Side-chain replacements in a nanobody against a Lentzea methyltransferase

The target was a class I SAM-dependent methyltransferase from Lentzea, possibly a single domain of it.

Target sequence: MPDSYAGAAEHFDLITKPYWSAIGPALHAILRQAGDGPVVDIGTGTGLGLPTIGEALPAHEIIAIEPSPSLRISLFSRLADHPELAERVTVLPTGVQDAELPPRLGAVVGINMLGHLSPADRAALWSRIAASLAPGAPAVFTLQPPDRPASIPESPFGEAAVGRLRYSASGSAEPSGVDQVTWRVTYRVHDGTNLLSERTMQHQWWTMGEDQLDDELHHAGLRASRRDGLVVAHQQ

Starting nanobody, numbered sequentially along the chain: EVQLVESGGGVVQPGGSLRLSCVASRITLSNAWNAWYRQTPGNQRDWLATIFPSGGQSYADSVKGRFTVSRDNAKNTVYLQMNSLRPEDTALYYCRDMNLQYWGQGTLVTVSS

A model of the two together, with the target as the first chain:
């Protein structure tokens, strides 16, 4: 399978770190509701969320699901720097639709990953969560724009410096099917005004708004609520 | 904690204008995705306008040509200028940060004679 993040690997952590700083406290607070069973982190990426999950849930097994070989390189490097966390993190190199989930889920975390799942894959995921989520335990998700297919003009995603070099990403999107957009994301490295590297990657993305997510969760027997921009699902 | 606070709502006659403001705290609105929505009782929130990180703008057909979204990065504020208001524009108006999915509390606009 092609790795849609191969061109992004060195940028991903740098660009997404501010987002995790913003949502981390709310995620930590929600995860204190965890029940018995492993915590599943879907779309773990470079593992920026794992220290938060691990701190909130110091005794839980963590199952980290990340299909990108390129992102898993950073993920394993992060685990090497956190050996107590690494003892209890199991990394599955598949998509969630192909992963075998444990029979009891203490919590589920799915940050900025739902757009990778078709409506059928999402419905299957909700059914598996509804069947296995421990009483009172949370399943936490976020959404990314757009809510519906739209043409999105080239827009900055963020930038960061490492030494004197500047790492930036920008992207645009076009409708590409029912409830789908294709993102074109360009990753750049500059030394001052001198462009050293430029790579463009494409992503197919299933759009979804808040009301649609609430409806899907409800149909699967889950109750949705909100905390600080996070969607939190529980058994009914 | 992150807050988005709308203001500028009120009562206005048909054909009138209002300018709504959305001020953010604990998050930066510059170069972010910001959107305006409105809601009438018993209905879902309707999308009205988006200002993209590029500064580009997009509008729902129902408000295109009458409403304008803008952003003042120095004030960490997003605006919705509403012109040629109609009774059907009566609603609770919300601003939203699309990246972090925060909503404001809403500001009421009533268009009546």
């Amino acid at each position: 399978m092609p790795d849609s993040y191969a061109g992004a690997a060195e940028h991903f952590d740098l660009i997404t770190k501010p987002y995790w700083s913003a949502i981390g406290p709310a995620l930590h607070a929600i995860l204190r509701q965890a029940g018995d069973g492993p915590v599943v982190d879907i779309g773990t990426g470079t593992g920026l969320g794992l220290p938060t999950i691990g701190e909130a849930l110091p005794a839980h097994e963590i199952i980290a699901i990340e299909p990108s070989p390129s992102l898993r390189i950073s993920l394993f490097s992060r685990l090497a720097d956190h050996p107590e966390l690494a003892e209890r993190v199991t990394v599955l190199p598949t998509g969630v639709q192909d992963a075998e989930l444990p029979p009891r889920l203490g919590a589920v975390v799915g940050i900025n990953m739902l757009g990778h799942l078709s409506p059928a894959d999402r419905a299957a995921l909700w059914s598996r969560i509804a069947a296995s989520l421990a009483p009172g335990a949370p399943a936490v998700f976020t959404l990314q724009p757009p809510d519906r297919p739209a043409s999105i003009p080239e827009s900055p995603f963020g930038e960061a410096a490492v030494g004197r070099l500047r790492y930036s990403a920008s992207g645009s999107a076009e409708p590409s099917g029912v409830d789908q957009v294709t993102w074109r994301v360009t990753y750049r490295v500059h030394d001052g005004t001198n462009l050293l590297s430029e790579r463009t990657m494409q992503h197919q993305w299933w759009t979804m708004g808040e009301d649609q997510l609430d409806d899907e969760l409800h149909h699967a027997g889950l109750r949705a609520s909100r905390r600080d921009g996070l969607v939190v699902a529980h058994q009914q | 904690e992150v807050q988005l606070v709308e203001s500028g709502g009120g009562v206005v006659q048909p054909g009138g204008s209002l300018r709504l403001s959305c001020v953010a705290s604990r998050i930066t609105l510059s170069n972010a995705w910001n959107a305006w929505y409105r809601q009438t009782p018993g209905n879902q929130r309707d999308w009205l306008a988006t200002i993209f990180p590029s500064g580009g703008q997009s509008y729902a057909d129902s408000v295109k040509g009458r409403f304008t979204v803008s952003r003042d990065n120095a004030k960490n504020t997003v605006y919705l200028q509403m012109n040629s208001l109609r009774p059907e524009d009566t609603a609770l108006y919300y601003c939203r940060d699309m990246n972090l999915q925060y909503w404001g509390q809403g500001t009421l606009v009533t268009v009546s004679s």

All structures and binding changes reported here came from a model's prediction of each variant's interface, not from measurement.

Design 1. Relative to the starting nanobody, the first baseline, A32→T + G56→P + Q101→N ranked far lower. Neither A32 in CDR1 nor G56 in CDR2 had made a consistent contact, whereas Q101 in CDR3 had rested against target L143. The model could not place the variant reliably, so no new contacts were available to explain the drop.

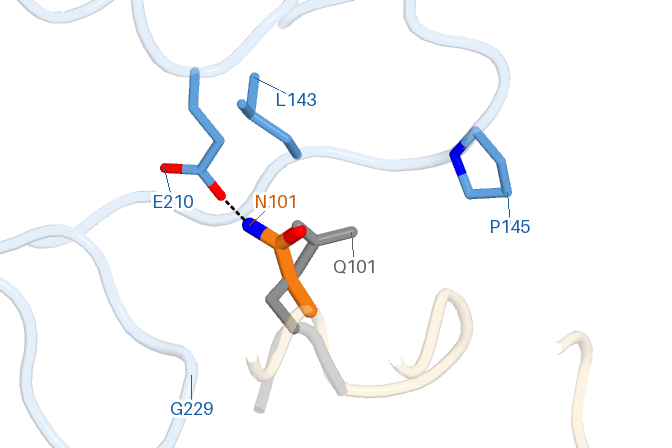
Q101→N near target L143, P145, E210 and G229, with the old side chain in gray, the new one in orange and target residues in blue. Each close-up shows one of several predicted models, with close polar atoms joined by dashes; the text follows the consensus of the predictions, so the two can differ.

Design 2. S54→M + Y102→H was predicted to bind much more weakly. In the baseline, S54 in CDR2 lay against target S155, while Y102 in CDR3 contacted target D228 and hydrogen-bonded to its backbone. No dependable complex emerged. Methionine may have crowded the target strand, or the shorter histidine may have fallen short of the backbone.

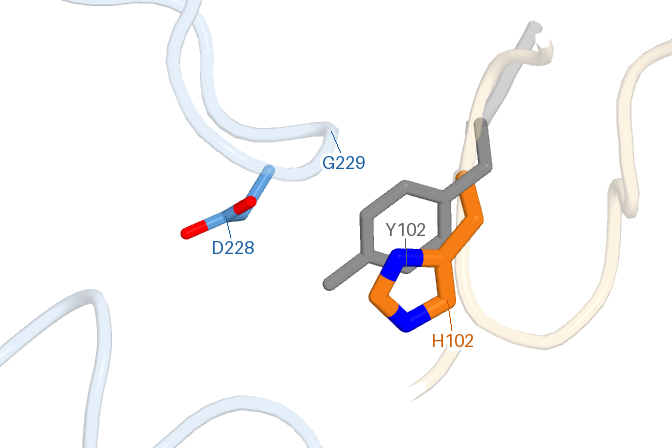
Y102→H beside target D228 and G229.

Design 3. The combination F52→S + S54→A + Y102→W was predicted to be strongly deleterious. F52 in CDR2 had covered target I152 and P153, a nonpolar patch poorly suited to a small, polar serine. The other replacements removed the hydroxyls of S54 and Y102. With the variant's position unresolved, these possible costs could not be separated.

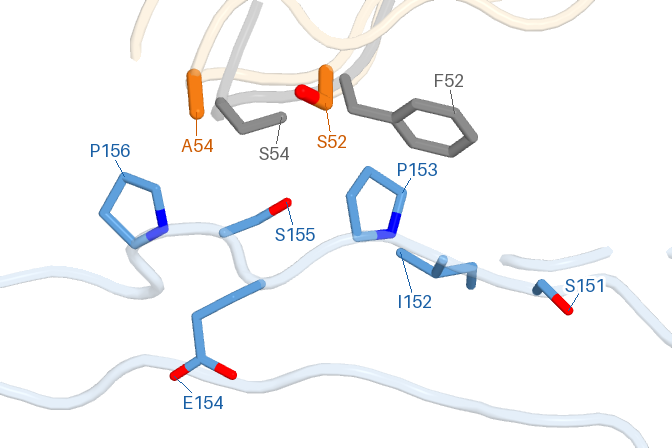
F52→S + S54→A, superimposed on the earlier design's pose, along target S151 to P156.

Design 4. With R96→Y + Y102→H, the nanobody was far less likely to bind, by the model. R96 in CDR3 had formed salt bridges with target D147 and E210, which a neutral tyrosine cannot reproduce. Losing that charge, perhaps along with the hydrogen bond from Y102 to target D228, may explain why no clear binding mode was found.

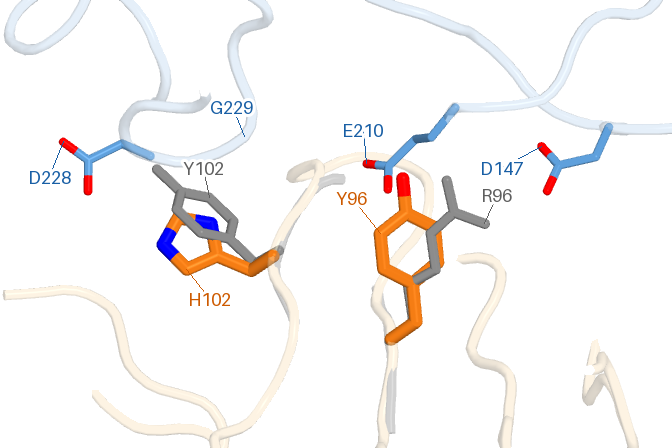
R96→Y + Y102→H, overlaid on the earlier design's pose, with target D147, E210, D228 and G229.

Design 5. F52→Y + S54→A ranked far below the baseline. Although chemically modest, the replacements altered both the ring lying on target I152 and P153 and the serine beside target S155, and the variant's placement was uncertain. Every design that had replaced S54 so far had fallen sharply, suggesting a sensitive position, though none had changed it alone.

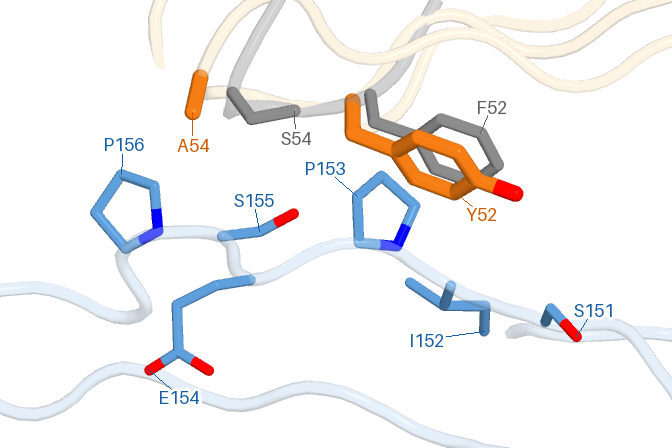
F52→Y + S54→A alongside target S151 to P156.

Design 6. F52→Y + G56→P + N99→I was predicted to bind more tightly and became the baseline. Y52 preserved the contacts with target I152 and P153, and P56 added packing against target P153 where glycine had offered none. In CDR3, N99 had only grazed target Y19 and P145, whereas I99 settled against both. Elsewhere, S54 gained a hydrogen bond to the backbone of target E154, and R96 lost its salt bridge to target E210. Better coverage of nonpolar surface plausibly drove the gain, although no single replacement could be credited. Y52 and P56 had each appeared in a lower-ranked design, so their effects seemed to depend on the accompanying replacements.

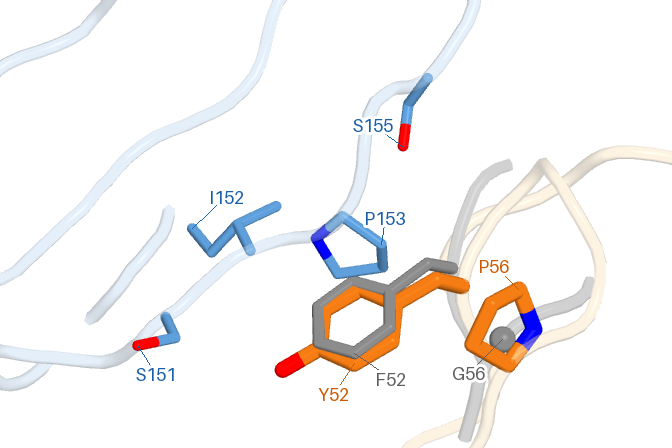
F52→Y + G56→P with target S151, I152, P153 and S155.

Design 7. Against the new baseline, M98→E + Q101→N was predicted to bind much worse. These CDR3 positions had been in contact with target P145 and L143, respectively. The variant yielded no trustworthy complex, but adding a charge and shortening a nearby side chain together may have unsettled the loop's fit.

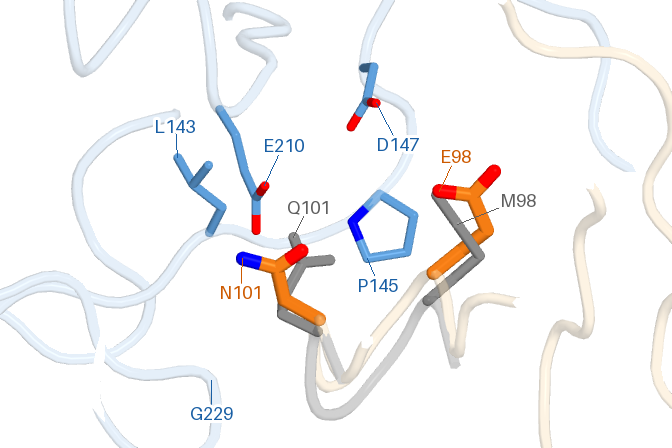
M98→E + Q101→N, laid over the earlier design's pose, with target L143, P145, D147, E210 and G229.

Design 8. A large fall in rank followed S54→T + Q101→Y. Threonine retains a hydroxyl, but its extra methyl group may have hindered the approach to the backbone of target E154, where S54 had hydrogen-bonded. Tyrosine may likewise have been too bulky for the space Q101 occupied near target L143. Neither idea could be checked, because the model did not settle on an arrangement.

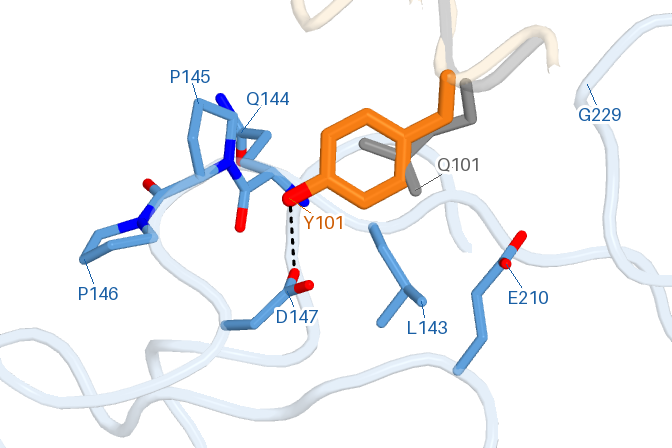
Q101→Y among target L143 to D147, E210 and G229.

Design 9. P56→L + R96→P was predicted to be highly deleterious. It removed both the proline ring that lay against target P153 and the arginine that paired with target D147. Proline at position 96 could also have distorted the backbone at the base of CDR3. The variant's own contacts could not be assigned.

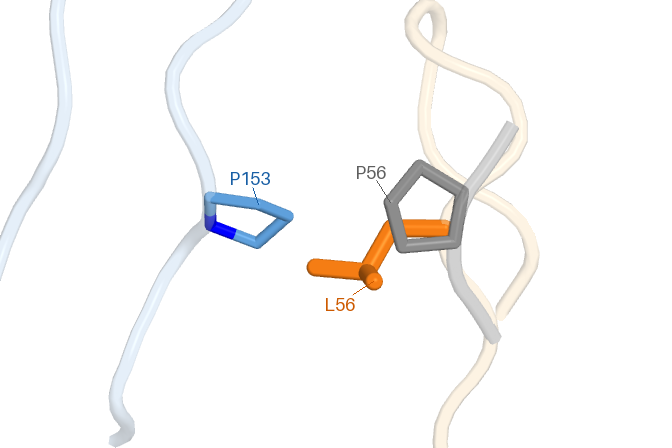
P56→L, superimposed on the earlier design's pose, next to target P153.

Design 10. S54→G + Q101→N ranked far higher, and both replacements were carried into the baseline. G54 gave up the hydrogen bond to target E154 and made no lasting contact. N101 exchanged the glutamine's packing on target L143 for hydrogen bonds to target E210 and the backbone of target G229, against which it also packed. The shorter amide appeared to suit this polar site, yet the same replacement had been part of designs 1 and 7. Glycine may have given CDR2 the room or flexibility needed for the new fit, or the other replacements in those designs may have masked a benefit.

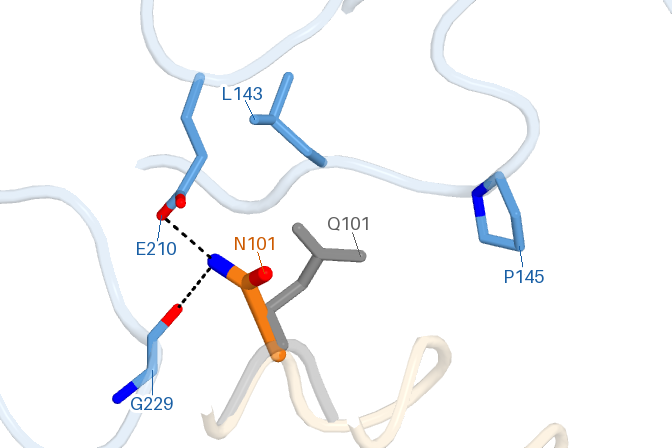
Q101→N with target L143, P145, E210 and G229.

Design 11. By the model, R96→V + L100→F made binding much less likely. Valine could not maintain the salt bridge from R96 to target D147. L100 in CDR3 had nestled against Y19 and A22 on a target helix, where a larger, rigid phenylalanine may have fitted poorly. The predicted orientation was too uncertain to distinguish these effects.

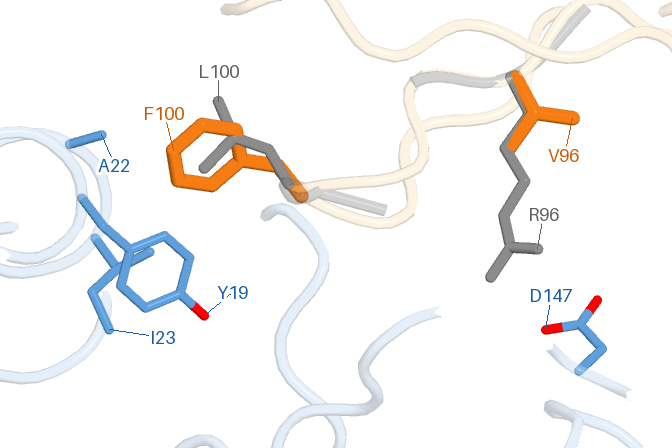
R96→V + L100→F, overlaid on the earlier design's pose, with target Y19, A22, I23 and D147.

Design 12. Much weaker binding was predicted for Y52→M + S58→Y + R96→K. The baseline's Y52 lay across target I152, P153 and S155, while S58 in CDR2 only brushed target S151 and P153. Lysine kept the positive charge that had paired with target D147, but lacks the reach and hydrogen-bonding geometry of arginine. No reliable complex was obtained, and the lost ring at position 52 or added bulk at 58 could equally have been responsible.

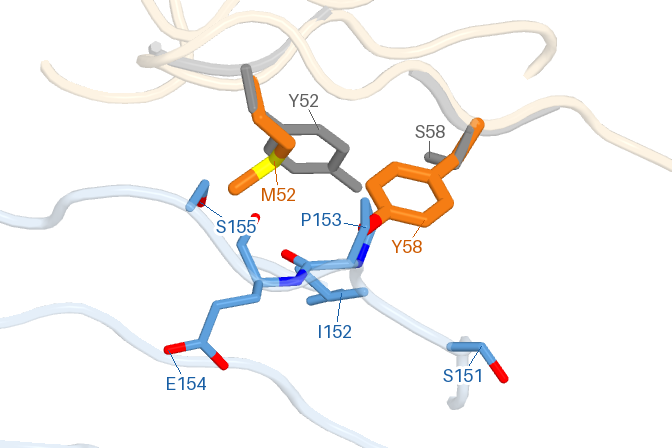
Y52→M + S58→Y, laid over the earlier design's pose, along target S151 to S155.

Design 13. S58→F + Y102→H also ranked far lower, with no well-defined placement on the target. As in design 12, an aromatic ring replaced a small serine near target S151 and P153, where space may have been limited. As in designs 2 and 4, histidine replaced the tyrosine that bonded to the backbone of target D228. Either could account for the result.

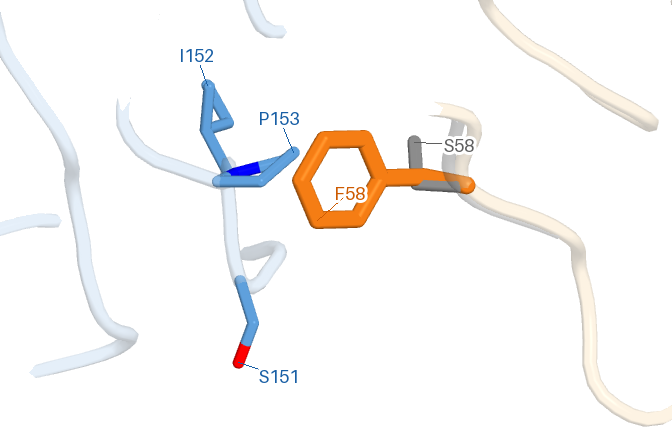
S58→F, superimposed on the earlier design's pose, near target S151, I152 and P153.

Design 14. S30→E + M98→E was predicted to be beneficial and was retained. Position 30 in CDR1 made no persistent contact before or after replacement. E98 packed against target P145 as methionine had, but brought a negative charge close to target D147, which would ordinarily be unfavorable. The contacts therefore did not explain the gain. E98 and N101 had ranked poorly together in design 7, which differed from this design only in having serines at positions 30 and 54.

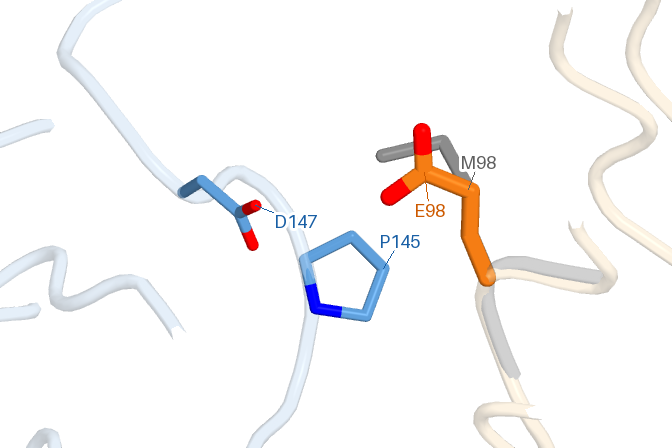
M98→E beside target P145 and D147.

Design 14 was the best overall, ranking far above the starting nanobody with a confidently predicted interface. It carried S30→E + F52→Y + S54→G + G56→P + M98→E + N99→I + Q101→N.

Final sequence: EVQLVESGGGVVQPGGSLRLSCVASRITLENAWNAWYRQTPGNQRDWLATIYPGGPQSYADSVKGRFTVSRDNAKNTVYLQMNSLRPEDTALYYCRDEILNYWGQGTLVTVSS

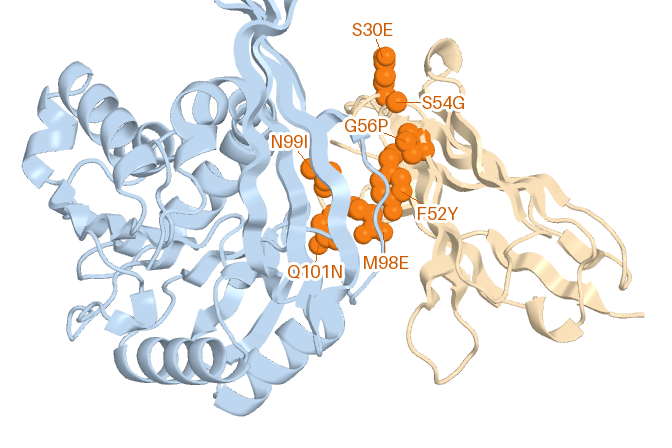
The final complex, with the target in pale blue, the nanobody in pale orange and side chains that differ from the start as orange spheres.

The predictions favored a binder that covered the target's proline-rich surface with rings and nonpolar side chains. W33 lay on target P145, I152 and W183, an aromatic residue at 52 on target I152 and P153, and prolines at 53 and 56 on target P156 and P153, respectively. Aliphatic I99 and L100 shared target Y19. Polar anchors completed the interface: R96 paired with target D147, the short amide of N101 bonded to target E210 and G229, and Y102 reached the backbone of target D228. Framework residues Q44 and W103 hydrogen-bonded to target D211 and E210, respectively. The highest-ranked designs had glycine at 54, and the best accommodated glutamates at 30 and 98.

The predictions disfavored designs that replaced R96, even with lysine, replaced Y102, removed the ring at 52, or put aromatic residues at 58, 100 or 101. The same held for alanine, threonine or methionine at 54. Because every design combined replacements, these preferences apply most securely to the combinations modelled.